Recognition of the Fic protein by a helical minibinder

The target is the cell filamentation protein Fic from Bacillota, and the sequence shown may represent one domain of it.

Target sequence: MENKFNLTREQNIFVAKRNIVDYIWKSANLEGIGVTYPETQAIYDGGIVNGLTVDSIIAINNLKYAWQFILENEGIDYDFKALCHLHKLTCDKLVLDNNLGKLRTTPVNIGGTNWKPMFPIESQIKEELDEILNQKDKTKTEIAIEIMLWIMRRQMFIDGNKRVAMLFANKIMIDNGCGIITIAQENQPMFYEKLIKYYETGDNKDLKEWLYETSIDGINLNDN

Starting binder, 63 residues: NLTDEEFDKFEESIEKALERLKKKRERSGDKEENERIEKELRNLRDFLEFMQKERRKWRKRRQ

A model of the two together, with the target as the first chain:
Amino acid sequence: MENKFNLTREQNIFVAKRNIVDYIWKSANLEGIGVTYPETQAIYDGGIVNGLTVDSIIAINNLKYAWQFILENEGIDYDFKALCHLHKLTCDKLVLDNNLGKLRTTPVNIGGTNWKPMFPIESQIKEELDEILNQKDKTKTEIAIEIMLWIMRRQMFIDGNKRVAMLFANKIMIDNGCGIITIAQENQPMFYEKLIKYYETGDNKDLKEWLYETSIDGINLNDN
Amino acid sequence: NLTDEEFDKFEESIEKALERLKKKRERSGDKEENERIEKELRNLRDFLEFMQKERRKWRKRRQ
């Protein structure tokens, strides 16, 4: 699985800045927030929209701040502390304070399946994360997709696991000039179908390859 | 934040990619390939315009 894009970090930041409202809009829709692009733009710009819940508006503003964090902070390690920090940013005011940036202590249910995630144990999560990150024979694009899917399946937080997964993976993508992982609305039903299959089997191959083909945004400066 | 030199190099890279795509379009006879090339040309032109707009904003803040 080759890198689709070969940008500098700074070039990738420009790609993200140009499309940041679109990425937030798509991420919000993936979470089931029925926001339009103009409404997302208005919230991003600090405006107020009618017809949305308070939690929806908070979620979009939290995504704005989390994106600003990953764009502005080059020197952050890809570790458990970074996962917890992204959770604090994305879920602020949406979960109880004693759950912010902390592993869940209760079971979770996954809609559309009877599959149950493993209970999160910090030492196991740290080992699993390091294993994926330290793969020598894979590109940063492939590693980022694998980490995103691993975070989603691991369900280590009470809520916000998909948001943390995408932000963490996109930090890796941006830092390495690989583009941006984003799931277009027309692809979201198929994503969920493949995600449930991945959850039930533990096999990420079909979903990883499909995301690689459909869900990486960027600019091509090379002759490929 | 990019320096003026870094902006120049980035703009040059985009312009070279545009030129390569225009030459590829001239040689292409396939309808689907031409549509992909046209889409990519539009994306790069829009991106170049965005980058130039951001560069002008940055220069104004320095003044």

The site joins two parts of the target: a helical surface bearing E10, Q11, F14, V15, K17 and R18, and a loop running from D217 to D223. The starting binder meets it with two helices. Binder residues L2, F7, F10, F47, F50 and E54 surround target F14, while binder N43 hydrogen-bonds to target R18. Along the loop, binder A17 rests on target L221, and binder R20 hydrogen-bonds to that residue's backbone and forms a salt bridge with target D223.

Nothing here has been assayed; all structures and effects on binding are a model's predictions. Each mutant is made from and compared with the working design, the best one so far.

Mutant 1. S13K/I14V/M51L gives a large increase in predicted affinity. On helix 2, L51 packs against target F14, which methionine only grazed. The two helix 1 positions remain in slight contact with target L221, and K13 also brushes target Q11. Elsewhere, binder N43 gains a hydrogen bond to the backbone of target G218, while binder F10 loses its packing against target I219. Better hydrophobic cover of the target's F14 ring is a plausible cause, although no edit is tested alone. This mutant becomes the working design.

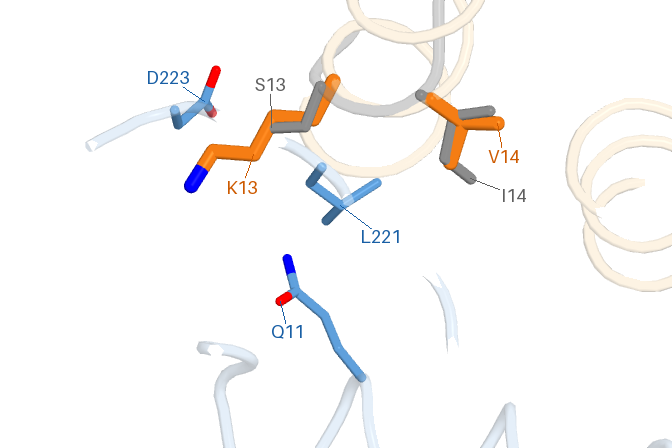
S13K and I14V near target Q11, L221 and D223, with old side chains in gray, new ones in orange and target residues in blue. These views use one predicted model apiece and draw its polar contacts as dashes; some don't hold up in repeat predictions, and the text doesn't count them.

Mutant 2. E40Q/F47H leaves predicted affinity about level, and the edits are not kept. On helix 2, H47 preserves the phenylalanine's contacts with target F14, V15, R18 and I219 and adds a hydrogen bond to R18. Q40 gives up only marginal contacts with target I219 and N220. A polar ring appears tolerable at position 47, perhaps because its hydrogen bond offsets the loss of hydrophobic character.

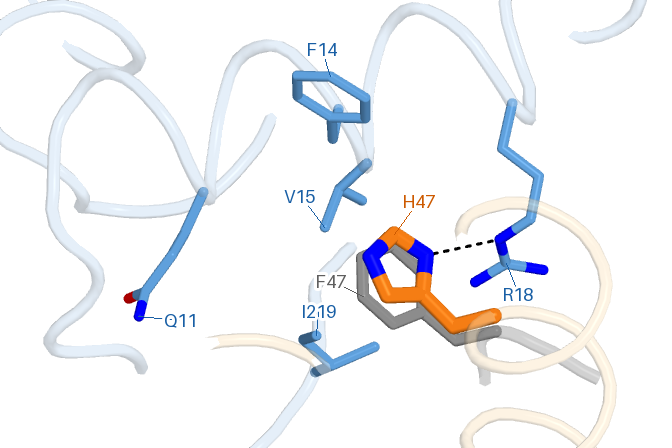
F47H among target Q11, F14, V15, R18 and I219.

Mutant 3. F7V/N43R/L44I is expected to be a much weaker binder and is discarded. On helix 1, the short V7 loses the contact that phenylalanine made with target F14. On helix 2, R43 trades hydrogen bonds to target R18 for a salt bridge with target D217, and I44 lies against target I219 as leucine did. The missing aromatic contact is a likely cost, but the other edits may contribute.

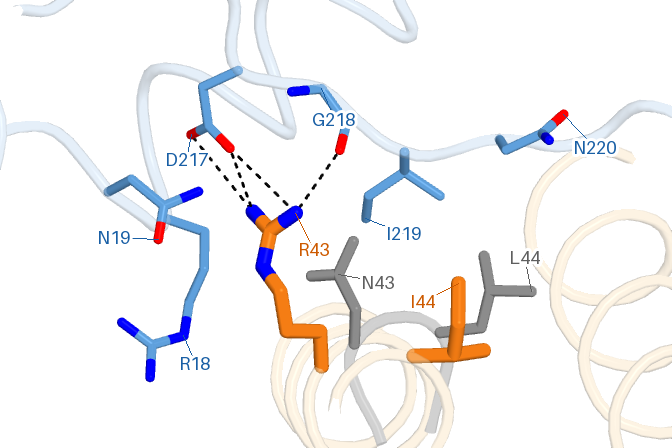
N43R and L44I beside target R18, D217, G218 and I219.

Mutant 4. N1G/E12Q/N43K is predicted to stabilize the complex. K43 gives up the asparagine's hydrogen bonds to target R18, keeps the one to the backbone of target G218, and pairs with the negative charge of target D217. Binder positions 1 and 12 have no lasting target contact before or after. The salt bridge is an attractive explanation, yet arginine made it too in mutant 3, so it does not ensure a gain. All three edits are carried forward.

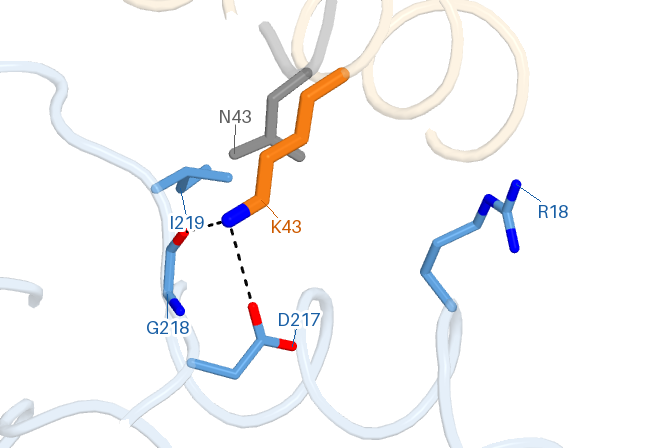
N43K with target R18, D217, G218 and I219.

Mutant 5. With R20P/E54D, predicted affinity decreases sharply, so the working design stands. P20 loses both the salt bridge to target D223 and the hydrogen bond to the backbone of target L221, and merely brushes target N222. Proline, which lacks a backbone NH, may also disturb helix 1. On helix 2, the shorter D54 scarcely reaches target F14. Contacts are lost on both parts of the site, and either loss could matter.

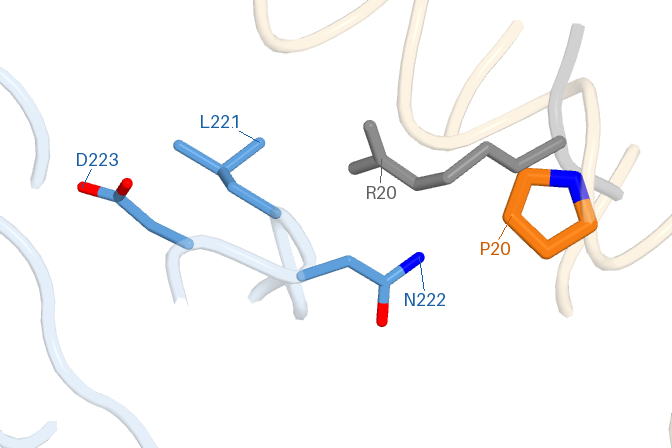
R20P next to target L221, N222 and D223.

Mutant 6. F7H/K43R/D46S is inferior by the score and is set aside. H7 still lies against target F14, and R43 retains the lysine's links to target D217 and G218. On helix 2, S46 hydrogen-bonds to target R18, which aspartate only grazed, but binder A17 loses its packing against target L221. That loss, or the more polar ring at position 7, may outweigh the added bond.

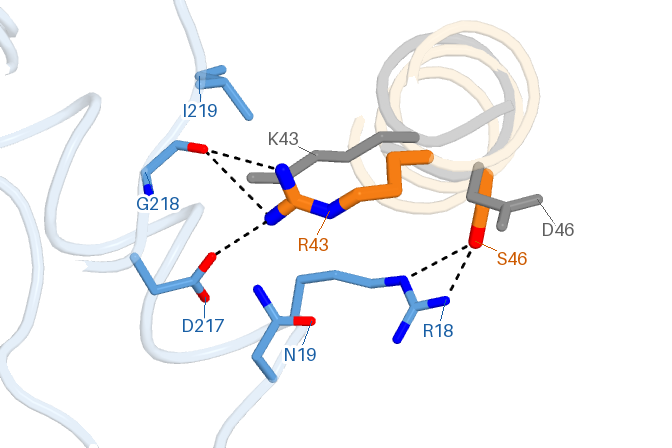
K43R and D46S near target R18, D217 and G218.

Mutant 7. F10L/V14T/F50I is predicted to destabilize the complex greatly and is dropped. In the working design, binder F10 covers target Q11, F14 and L221, binder F50 covers target F14, K17 and R18, and binder V14 lightly touches target L221. The mutant cannot be placed reliably on the target, so its contacts are unknown. Replacing two broad rings with smaller aliphatic groups plausibly removes too much packing surface.

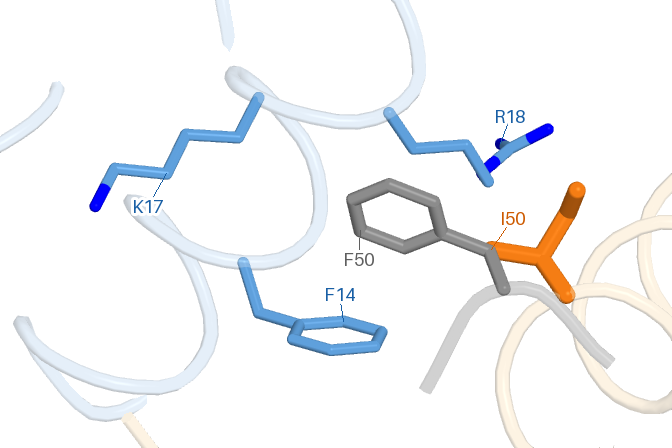
F50I with target F14, K17 and R18.

Mutant 8. F7K/E40R/L51N brings a large decrease in predicted affinity and is not retained. K7 still contacts target F14 but places a positive charge near target R18. N51 exchanges packing on that phenylalanine for a hydrogen bond to the arginine. Binder F50 loses its packing against target F14 and K17, and binder K43 its bond to target G218. R40 gains hydrogen bonds to the target backbone at N220, N222 and D223, and binder L2 and F10 add contacts, but these apparently cannot compensate for a disrupted hydrophobic cluster.

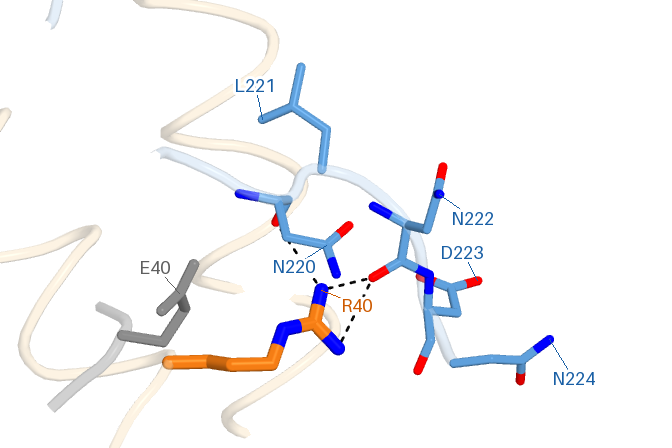
E40R alongside the target segment from N220 to N224.

Mutant 9. A17V/F50Y is far inferior by the score, and neither edit is kept. Binder V17 rests on target L221 as alanine did, and binder K13 now joins it. Y50 keeps target F14 and R18 but loses target K17. Binder R20 also loses its hydrogen bond to target L221, and binder F47 its packing against target R18. Small additions of bulk may displace neighbors in a closely fitted interface.

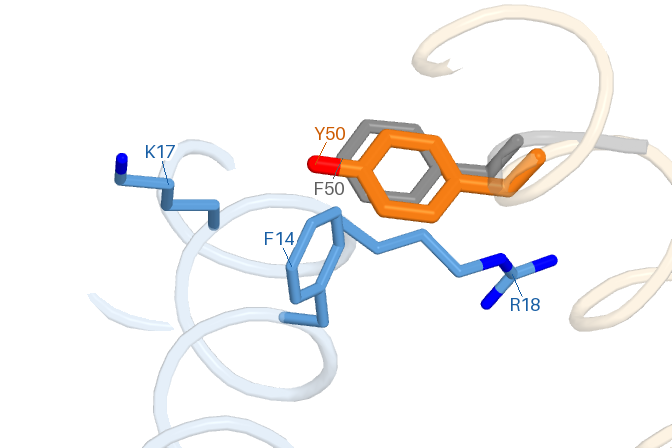
F50Y beside target F14, K17 and R18.

Mutant 10. D8E/R55H is expected to be a stronger binder. Neither position 8 on helix 1 nor position 55 on helix 2 holds a steady target contact before or after, so the contacts do not explain the gain. An indirect effect is possible, since glutamate generally suits a helix better than aspartate. Both edits enter the working design.

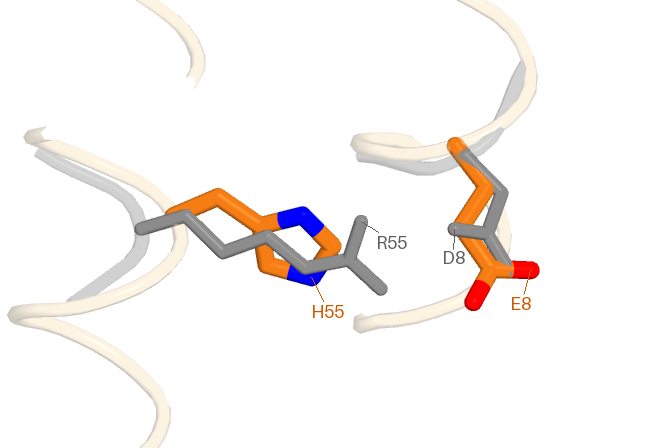
D8E and R55H, with no target residue close enough to draw.

Mutant 11. E32K/E35K/I37L is about equal to the working design by the score and is not adopted. Old and new side chains at these helix 2 positions make no persistent contact with the target, which may be why two charge reversals are tolerated.

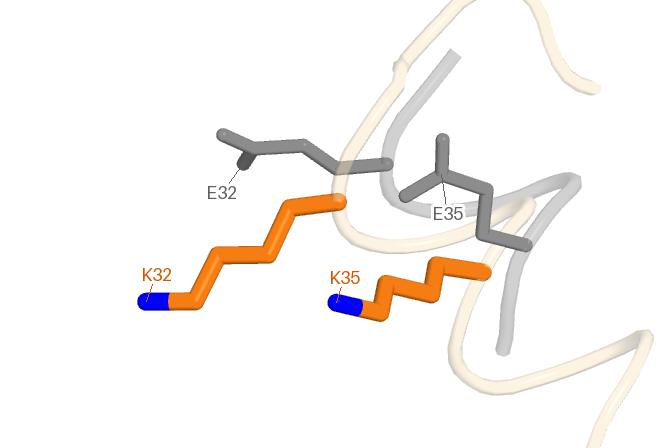
E32K and E35K, with no target residue in drawing range.

Mutant 12. With K22E/E26A, predicted affinity is essentially unchanged, and the working design stays. Neither helix 1 position engages the target in either form. Binder R20 gains a hydrogen bond to the backbone of target N222, without evident net benefit.

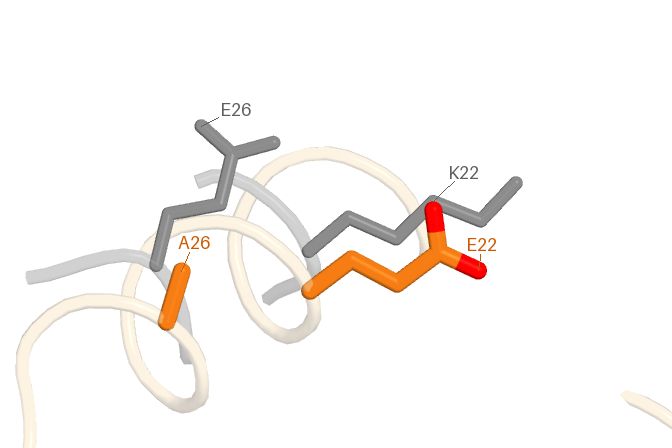
K22E and E26A, with no target residue near enough to show.

Mutant 13. L2R/D46Y decreases predicted affinity and is rejected. In the binder's N-terminal loop, R2 forms a salt bridge with target E10 in place of leucine's packing against target E10 and F14. Binder D46, which in the present working design forms a salt bridge with target R18, becomes a tyrosine that hardly touches it. One ion pair thus replaces another while a hydrophobic contact disappears, which may account for the decline.

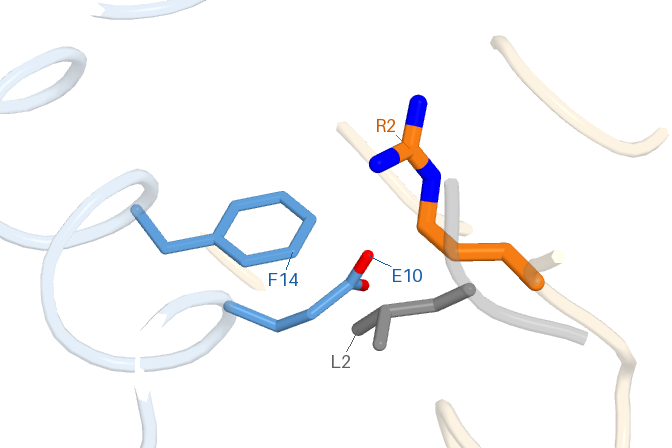
L2R near target E10 and F14.

Mutant 14. F47L/F50Y is expected to be a weaker binder and is not carried forward. L47 holds on to target F14, V15 and I219 but loses target R18. Y50 this time retains all the phenylalanine's partners. Binder D46 now packs against target R18, and binder R20 bonds to the backbone of target N222. Given the tolerance of histidine in mutant 2, position 47 may need a flat ring against the arginine, although the tyrosine hydroxyl could also carry a cost.

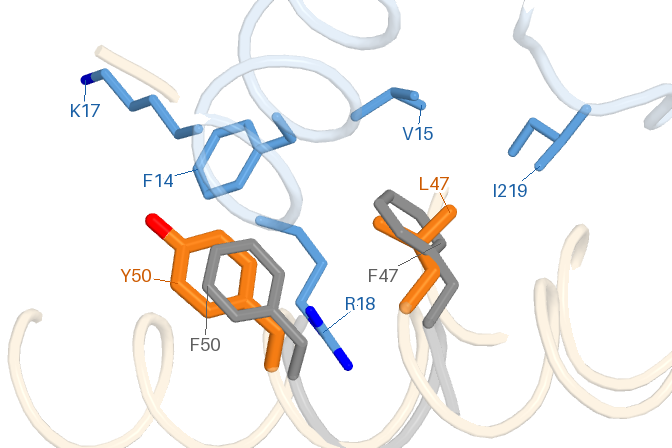
F47L and F50Y among target F14, V15, K17, R18 and I219.

Mutant 15. K24R/E35K makes little difference to predicted affinity and is not kept. Neither position 24 on helix 1 nor position 35 on helix 2 has a steady partner on the target before or after, consistent with the neutral result.

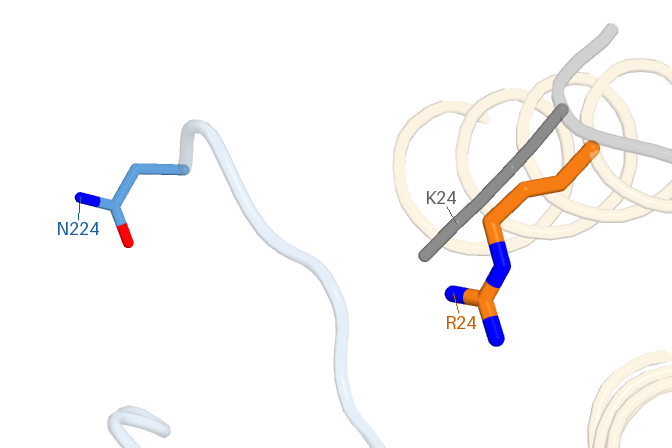
K24R near target N224.

The best design overall is mutant 10, which carries N1G/D8E/E12Q/S13K/I14V/N43K/M51L/R55H. It is far superior to the starting binder by the score, and its interface is predicted with confidence.

Final sequence: GLTDEEFEKFEQKVEKALERLKKKRERSGDKEENERIEKELRKLRDFLEFLQKEHRKWRKRRQ

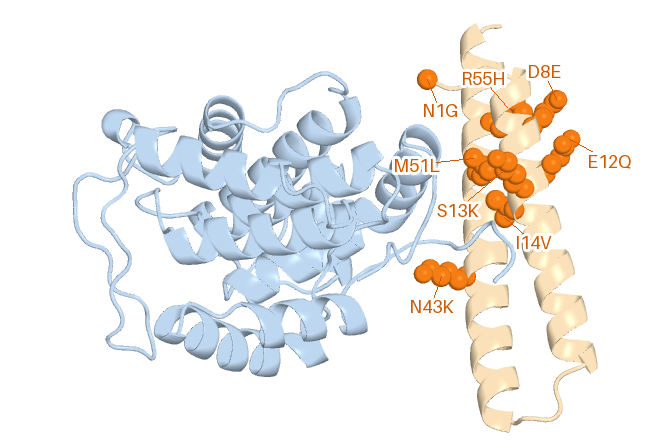
The whole final complex, with the target in pale blue, the binder in pale orange and side chains that differ from the start as orange spheres.

The predictions favor a binder that encloses target F14 in a largely hydrophobic cluster: leucine at positions 2 and 51, phenylalanine at 7, 10, 47 and 50, and the long side chain of E54 alongside. Histidine appears acceptable at 47. Against the target loop, they favor a small alanine at 17 on L221, leucine at 44 on I219, and arginine at 20 reaching the L221 backbone. Complementary charges complete the interface, with binder K43 facing target D217 and binder D46 facing target R18.

Because the edits come in groups, these preferences are inferences. The predictions disfavor mutants that replace the rings with aliphatic groups, add bulk at 17 and 50, put proline at 20, or bring positive charge near target R18. New hydrogen bonds or salt bridges appear to be a poor exchange for packing around target F14.